# Antibody Fv mutants against a rosid J domain-containing protein

The target is a J domain-containing protein from rosids, or possibly one domain of it.

Target sequence: MQGDEARLLLGFPPDSRPTPSQIKAAYRKKVWESHPDLFPVHQKPSAESKFKLIAEAYACLQSGNSPTFICF

Starting Fv, with each chain numbered sequentially: VH: EVQLQQSGPGLVKPSQTLSLTCAISGDSVSSTSSVWNWIRQSPSRGLEWLGRTYYQSRWRNDYAVSVKSRITINPDTSKNQFSLQLNSVTPEDTAVYYCARNTYDTELGWFNGAFDVWGQGTMVTVSS VL: QAVVTQPASVSGSPGQSITISCTGTSSYVAALDGASWYQQHPGKAPKLIIYETSERASGISYRFSGSKSGNTASLTISGLQAEDEANYYCSSDVLPGSFGGGTKVTVL

Predicted structure:
């Protein structure tokens, strides 16, 4: 995914330069929304997919903090 | 030093309401730096988070979906305590119940995940 | 699906070091961006020993240390003592309330 996609997924403007501390806080806030204990059984696969997507965005921003950076 | 002291009956009949109380000393139930949780433990399910109450601009509750239809967690600011009510209990609700605190980290701007203070536990048996 | 998994048991002799693993499941990669560890003796409440992967809780012996490699957090107990015989639980600091199944430590 691109760095601007990762920023949007974590709730940052696509051209922003969040600090490592801000990225960590945003990650923890976003993944709470996907906490498995908050979803009924039929919605747990969707919550797991959202968690994975947010975790990929987090890993992306940890490796680079440019809007055009491409994460793998 | 923050301490949590639990109270409540240890025997509850099926279909009745389980009610427990956790008294807080060394902290305030309305502290914006603290989150107040109920966690239970049984041999079949291990440690299981049930829900929380905390004050962030207003009182907030989050409940585990497994109990959401039956659970209520309320603060009591005048007594500096918080409670658990679990309606319509069955033998599957037999467990040791703990209250526990996690904290808010102002530098992180979010909650810490660790439960740093625990009550002593209350064994609750649901049996006729 | 569980968020994290632990081995059911680990054993060691007095004076040795043991390590307990805690691994995020395939659905919960990066859930251990901060891990906590709790010690529980029979009939007692859990006690926080490590938080944020490697930080000791107040009053916890230096014999307890925490670390992480990839999607696995580890609790190491050095200089193993009889009093360390207990159940140990890990949890995700990212998903509070997501406990592992626990590991029984036996001191031989």
């Amino acid at each position: 995914m691109q760095g601007d996609e990762a920023r949007l997924l974590l709730g940052f403007p696509p051209d922003s330069r969040p600090t490592p501390s801000q990225i960590k806080a945003a990650y923890r806030k976003k993944v709470w929304e996907s906490h498995p204990d908050l979803f009924p059984v039929h919605q747990k696969p969707s919550a797991e997919s959202k968690f994975k997507l947010i975790a990929e965005a987090y890993a992306c921003l940890q490796s680079g903090n440019s809007p055009t950076f491409i994460c793998f | 030093e923050v301490q949590l002291q639990q109270s409540g009956p240890g025997l509850v009949k099926p279909s009745q309401t389980l009610s427990l109380t956790c008294a807080i000393s060394g902290d305030s139930v309305s502290s914006t730096s603290s989150v107040w949780n109920w966690i239970r433990q049984s041999p079949s399910r291990g440690l299981e988070w049930l829900g929380r109450t905390y004050y962030q601009s207003r009182w907030r509750n989050d409940y585990a979906v497994s109990v959401k239809s039956r659970i209520t967690i309320n603060p009591d600011t005048s007594k500096n305590q918080f409670s658990l009510q679990l309606n319509s209990v069955t033998p599957e609700d037999t467990a040791v119940y703990y209250c526990a605190r996690n904290t808010y980290d102002t530098e992180l701007g979010w909650f810490n995940g660790a439960f740093d203070v625990w009550g002593q536990g209350t064994m609750v048996t649901v049996s006729s | 699906q569980a968020v994290v998994t632990q081995p059911a048991s680990v054993s060691g002799s007095p004076g040795q070091s043991i390590t307990i693993s805690c691994t995020g499941t395939s659905s919960y990669v990066a859930a251990l961006d901060g891990a906590s560890w709790y010690q529980q003796h029979p009939g007692k409440a859990p006690k926080l020993i490590i938080y944020e992967t490697s930080e000791r809780a107040s009053g916890i012996s230096y014999r307890f240390s925490g670390s992480k490699s990839g999607n696995t957090a580890s609790l190491t107990i050095s200089g193993l003592q009889a009093e360390d015989e207990a159940n140990y639980y890990c949890s995700s600091d990212v998903l509070p309330g997501s406990f592992g199944g626990g590991t029984k430590v036996t001191v031989l």

All structures and outcomes here reflect how a structure prediction model sees the interface, and none comes from a laboratory measurement.

## 1. Light-chain Ser27 to Gln

Light-chain Ser27, in CDR-L1, hydrogen-bonds to target Glu48 and lies against it. With Gln in its place, the mutant is superior by the score and becomes the best design so far. Gln27 still rests on Glu48 but makes no hydrogen bond, so that bond appears dispensable. The contacts do not explain the gain.

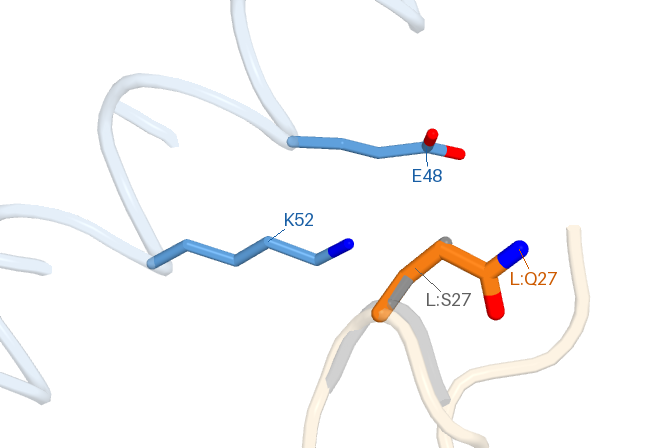
Light-chain Ser27 to Gln near target Glu48 and Lys52, with the old side chain gray, the new one orange and target residues blue. These views use one predicted model apiece and draw its polar contacts as dashes; the text counts only contacts that most of the models share.

## 2. Light-chain Asp93 to Gly

This mutation replaces light-chain Asp93, a CDR-L3 residue that only grazes target Arg28, with Gly. The mutant comes out behind in the prediction and is dropped. Gly93 is equally marginal, and light-chain Asp33 even gains a salt bridge to Arg28. The cost may lie in a more flexible loop rather than at the interface.

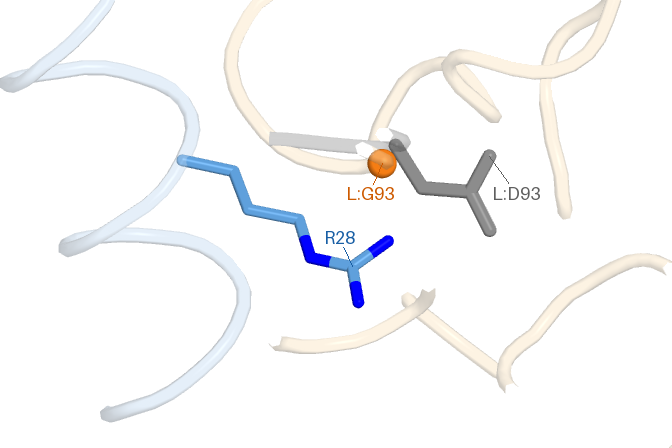
Light-chain Asp93 to Gly beside target Arg28.

## 3. Light-chain Asp33 to Glu, Gly34 to Thr and Ser98 to Arg

Three light-chain residues change: Asp33 to Glu and Gly34 to Thr in CDR-L1, and Ser98 to Arg in CDR-L3. Asp33 contacts and hydrogen-bonds to target Tyr58, and its backbone bonds to Arg28. Gly34 skims Arg28, and Ser98 hydrogen-bonds to target His35.

By the score the mutant is inferior, and it is not kept. Glu33 lies against target Lys24, Tyr27 and Tyr58 and pairs with Arg28, to which Thr34 also bonds. Arg98 meets target Pro36 and forms a salt bridge with Asp37. These new pairings may not offset the lost bonds to Tyr58 and His35, or the lost framework contacts with target Pro36 and Leu38.

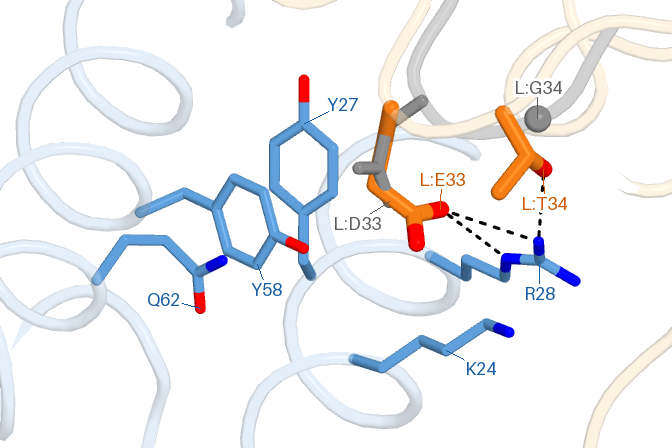
Light-chain Asp33 to Glu and Gly34 to Thr among target Lys24, Tyr27, Arg28 and Tyr58.

## 4. Heavy-chain Arg52 to Tyr and Trp110 to Phe, light-chain Gln27 to Val

Heavy-chain Arg52 (CDR-H2), which lies against target Trp32, becomes Tyr. Heavy-chain Trp110 (CDR-H3), which covers target Arg28, Lys29 and Trp32, becomes Phe. Light-chain Gln27, resting on target Glu48, becomes Val.

The mutant comes out ahead in the prediction, and all three mutations pass into the best design so far. Tyr52 and Val27 keep their predecessors' partners, while Phe110 leaves Trp32 and sits on Ala25, Arg28 and Lys29. Heavy-chain Phe111 now meets Trp32 and heavy-chain Asp62 hydrogen-bonds to it, although light-chain Tyr28 loses touch with Glu48. A better enclosure for the Trp32 ring is a plausible reason, but no single mutation can be credited.

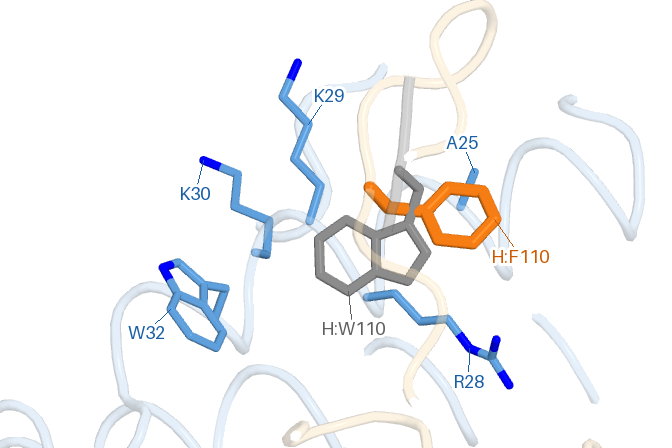
Heavy-chain Trp110 to Phe with target Ala25, Arg28, Lys29 and Trp32.

## 5. Heavy-chain Phe111 to Met, light-chain Pro96 to Gly and Ser98 to Tyr

Heavy-chain Phe111, on target Trp32, changes to Met. In CDR-L3, light-chain Pro96 changes to Gly and Ser98 to Tyr. Pro96 leans on Trp32 and bonds through its backbone to target His35, which Ser98 also bonds to.

The mutant falls far behind the best design so far and is discarded. Met111 stays on Trp32, and Tyr98 spreads over target His35, Pro36 and Asp37, bonding to His35 and Asp37. However, Gly96 hardly reaches the target, and heavy-chain Asp62 lets go of Trp32. Losing the rigid proline may loosen this pocket, though the mutations are not separated.

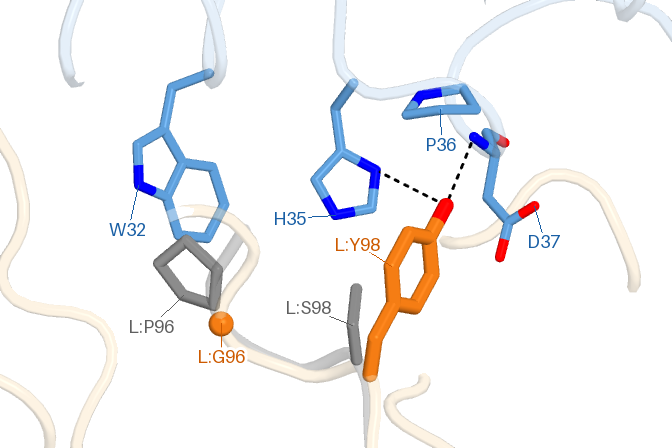
Light-chain Ser98 to Tyr and Pro96 to Gly near target Trp32, His35, Pro36 and Asp37.

## 6. Heavy-chain Tyr52 to Phe

Heavy-chain Tyr52, which rests on target Trp32, is replaced by Phe. The two designs are about level by the score, and Tyr is retained. Phe52 makes the same contact, suggesting that the hydroxyl adds little.

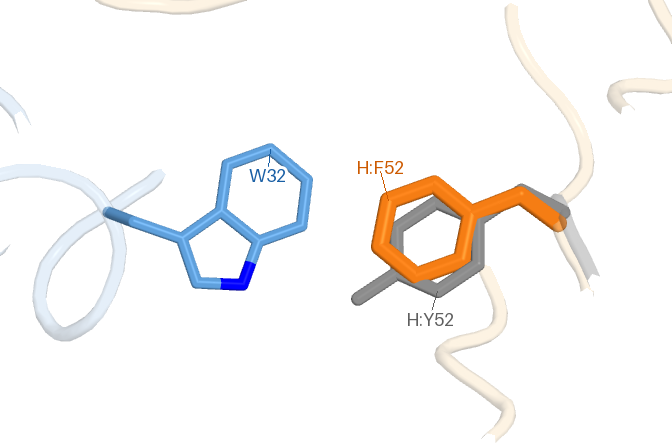
Heavy-chain Tyr52 to Phe beside target Trp32.

## 7. Heavy-chain Tyr52 to Arg and Leu108 to Tyr, light-chain Leu95 to Tyr

Heavy-chain Tyr52, on target Trp32, returns to Arg, and heavy-chain Leu108 (CDR-H3), on target Ala25, becomes Tyr. Light-chain Leu95 (CDR-L3), nestled among target Val31, His35 and Phe51, also becomes Tyr.

This combination is far inferior by the score and is not adopted. Arg52 and Tyr108 keep the same partners, and Tyr95 extends to target Ser34 and Pro36, bonding to Ser34. Trp32 loses its contact with heavy-chain Phe111 and its bond to heavy-chain Asp62. That disturbance may explain the decline, but this mutant cannot show which mutation causes it.

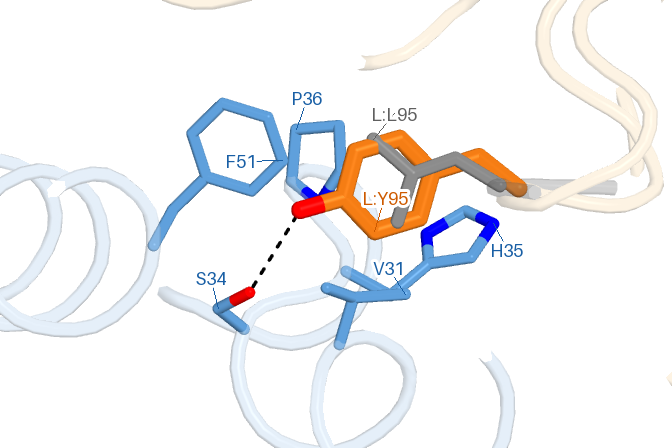
Light-chain Leu95 to Tyr among target Val31, Ser34, His35, Pro36 and Phe51.

## 8. Heavy-chain Phe111 to Thr

Heavy-chain Phe111, the CDR-H3 ring against target Trp32, is mutated to Thr. The prediction puts the mutant far behind, so Phe stays. Thr111 has no lasting contact with the target, and a new contact between light-chain Val94 and target Arg28 does not compensate. Thr is probably too short to cover the indole ring.

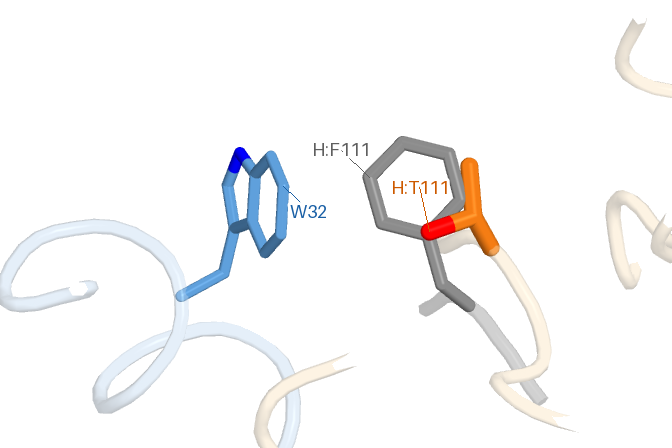
Heavy-chain Phe111 to Thr near target Trp32.

## 9. Light-chain Ala30 to Asp

Light-chain Ala30, in CDR-L1, bonds through its backbone to target Tyr27 and here becomes Asp. The result is far inferior by the score, and Ala is kept. The backbone bond survives, but heavy-chain Asp62 parts from target Trp32 and light-chain Val27 from target Glu48. A larger, charged group may sit poorly beside Tyr27 and shift the whole Fv.

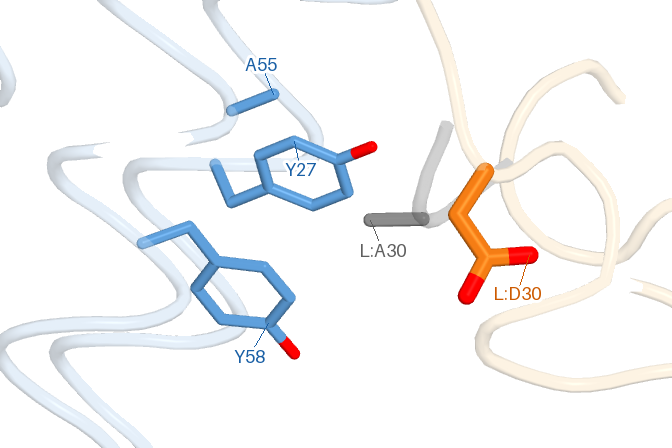
Light-chain Ala30 to Asp near target Tyr27, Ala55 and Tyr58.

## 10. Heavy-chain Leu108 to Asp and Phe110 to Trp, light-chain Ala31 to Ser

Heavy-chain Leu108, on target Ala25, becomes Asp, and heavy-chain Phe110, on Ala25, Arg28 and Lys29, reverts to Trp. Light-chain Ala31 (CDR-L1), which just brushes target Tyr27 and Phe51, becomes Ser.

The mutant comes out far behind and is set aside. Asp108 remains on Ala25, and Ser31 remains peripheral. Trp110 bonds to the backbone of Arg28 and trades Ala25 for Trp32, against which heavy-chain Asp62 no longer rests. A charge on nonpolar Ala25 and crowding around Trp32 are both possible causes.

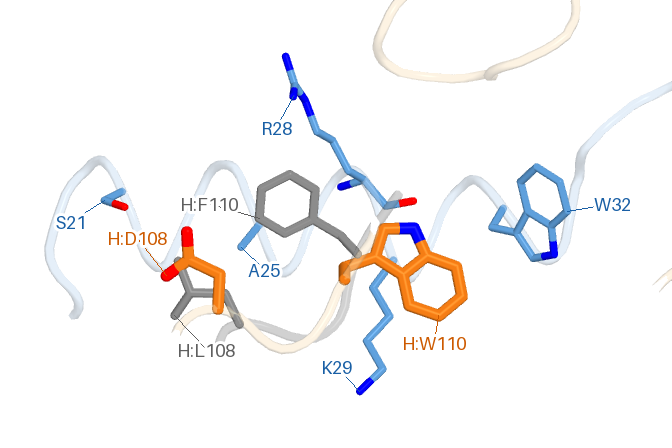
Heavy-chain Phe110 to Trp and Leu108 to Asp with target Ala25, Arg28, Lys29 and Trp32.

## 11. Heavy-chain Gly109 to Gln, light-chain Tyr28 to Glu and Ser98 to Ala

Heavy-chain Gly109 (CDR-H3), in faint contact with target Lys29, changes to Gln. Light-chain Tyr28 (CDR-L1), which lies on target Pro36 and Phe51, changes to Glu. Light-chain Ser98, bonded to target His35, changes to Ala.

By the score this mutant is far inferior, leaving the best design so far unchanged. None of the new residues does more than graze the target. Heavy-chain Trp49 loses target Trp32 and Asp37, and the hydrogen bond to Trp32 passes from heavy-chain Asp62 to Tyr52. Removing both an aromatic contact and the His35 bond probably contributes.

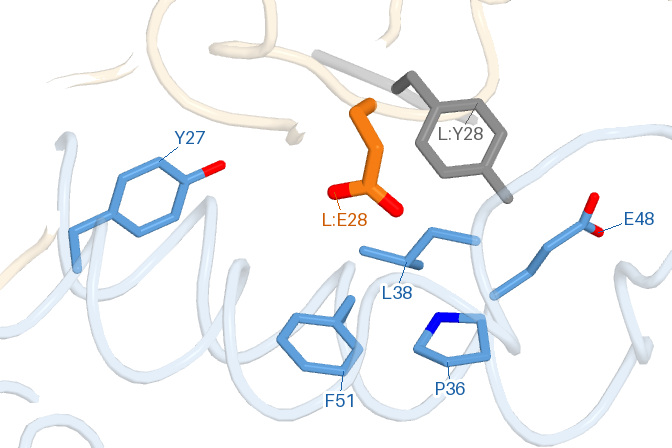
Light-chain Tyr28 to Glu near target Tyr27, Pro36, Glu48 and Phe51.

## 12. Light-chain Val27 to Leu

Light-chain Val27, against target Glu48, is lengthened to Leu. The mutant comes out behind in the prediction, and Val is retained. Leu27 touches the same residue, so the contacts leave the difference unexplained.

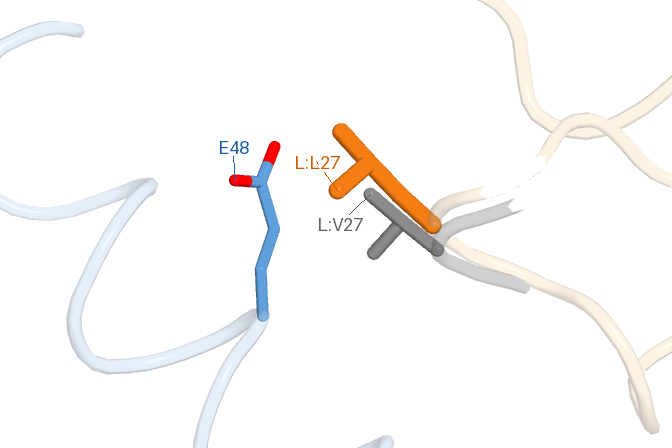
Light-chain Val27 to Leu beside target Glu48.

## 13. Light-chain Leu95 to Tyr

Light-chain Leu95, among target Val31, His35 and Phe51, now changes to Tyr alone. The mutant is far inferior by the score and is dropped. Tyr95 adds target Pro36 to those contacts, but light-chain Ser98 loses its bond to His35 and heavy-chain Asp62 leaves Trp32. The ring seems too bulky for this site, and it could by itself account for the decline of mutant 7.

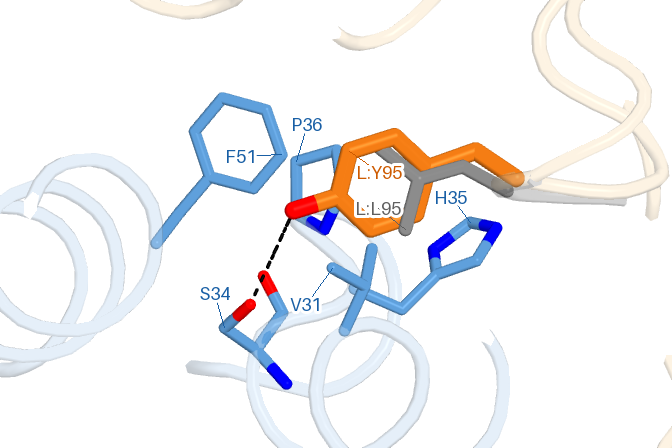
Light-chain Leu95 to Tyr with target Val31, Ser34, His35, Pro36 and Phe51.

## 14. Light-chain Val29 to Met

Light-chain Val29, a CDR-L1 residue with no consistent target contact, becomes Met. The prediction finds little difference, and Val stays. Met29 only skims target Tyr27, Phe51 and Ala55, apparently too lightly to matter.

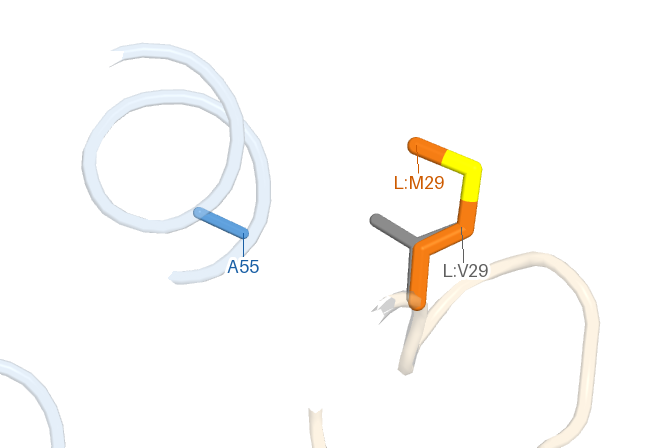
Light-chain Val29 to Met near target Ala55.

## 15. Light-chain Val94 to Gln

Light-chain Val94, in CDR-L3, sits against target Tyr27 and Val31 and is replaced by Gln. The mutant is inferior by the score and is not carried forward. Gln94 keeps Tyr27 but exchanges Val31 for Arg28. A compact, nonpolar side chain probably suits this hydrophobic patch better than a long, polar one.

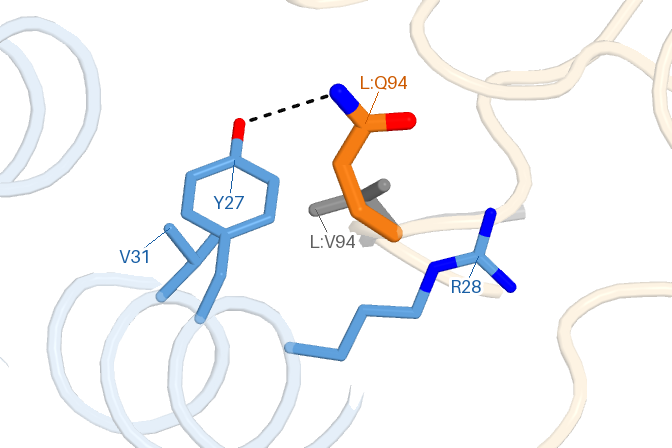
Light-chain Val94 to Gln with target Tyr27, Arg28 and Val31.

## 16. Light-chain Asp33 to Tyr

Light-chain Asp33, which hydrogen-bonds to target Tyr58 and, through its backbone, to Arg28, becomes Tyr. This mutant finishes far behind in the prediction and is discarded. Tyr33 lies on target Tyr27 and Tyr58 but makes neither bond. Glu in mutant 3 also loses them, suggesting that the short Asp has the geometry this site prefers.

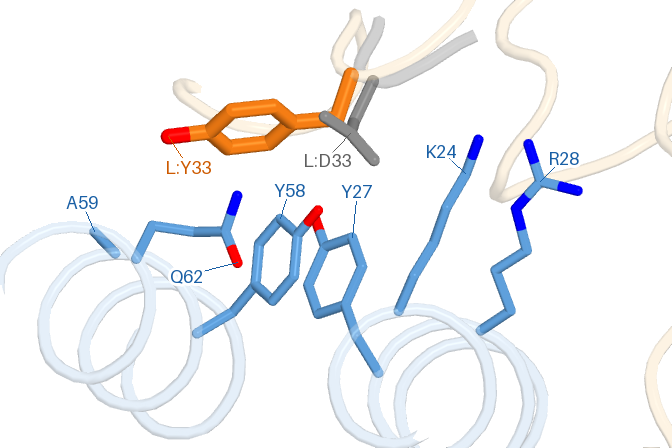
Light-chain Asp33 to Tyr among target Lys24, Tyr27, Arg28 and Tyr58.

## The final design and what the target favors

Mutant 4 is the best design overall. It is superior to the start by the score, and its interface is predicted with moderate confidence. It differs from the start by heavy-chain Arg52 to Tyr and Trp110 to Phe, and light-chain Ser27 to Val.

Final sequence: VH: EVQLQQSGPGLVKPSQTLSLTCAISGDSVSSTSSVWNWIRQSPSRGLEWLGYTYYQSRWRNDYAVSVKSRITINPDTSKNQFSLQLNSVTPEDTAVYYCARNTYDTELGFFNGAFDVWGQGTMVTVSS VL: QAVVTQPASVSGSPGQSITISCTGTSVYVAALDGASWYQQHPGKAPKLIIYETSERASGISYRFSGSKSGNTASLTISGLQAEDEANYYCSSDVLPGSFGGGTKVTVL

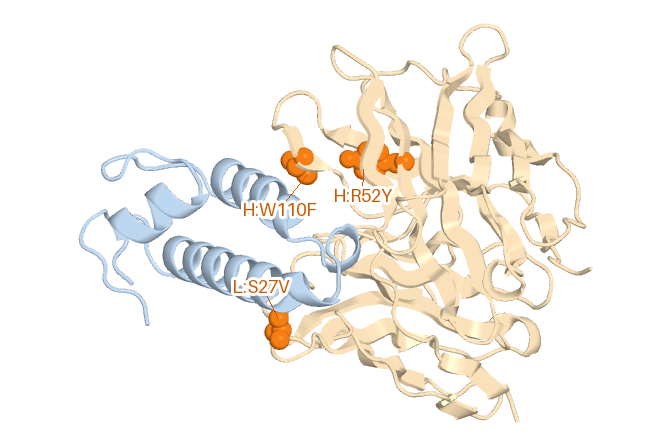
The whole final complex, with the target pale blue, the binder pale orange and the side chains that differ from the start as orange spheres.

The predictions favor a largely aromatic enclosure for target Trp32, formed by heavy-chain Trp49, Tyr or Phe at 52, and Phe111, together with light-chain Pro96 and a hydrogen bond from heavy-chain Asp62. Heavy-chain Leu108 and Phe110 cover the same helix at Ala25, with Phe110 extending to Arg28 and Lys29, although neither is varied alone.

Around target Tyr27, Val31 and Phe51, the predictions prefer modest, nonpolar side chains: light-chain Ala30, Val94 and Leu95. Light-chain Asp33 suits Arg28 and Tyr58, and the preferred design keeps light-chain Tyr28 on Pro36 and Phe51 and Ser98 bonded to His35. Light-chain Glu52 pairs with target Lys24 and Arg28, and heavy-chain Val65 holds the stretch from Asp37 to Pro40, but both are untested.

The predictions disfavor Thr at heavy-chain 111 and, in the light chain, Tyr at 33 or 95, Asp at 30, Gly at 93, Gln at 94, and Leu in place of Val at 27. In these mutants, extra salt bridges and broader contacts do not make up for disturbing the fit around target Trp32, His35 and Tyr58.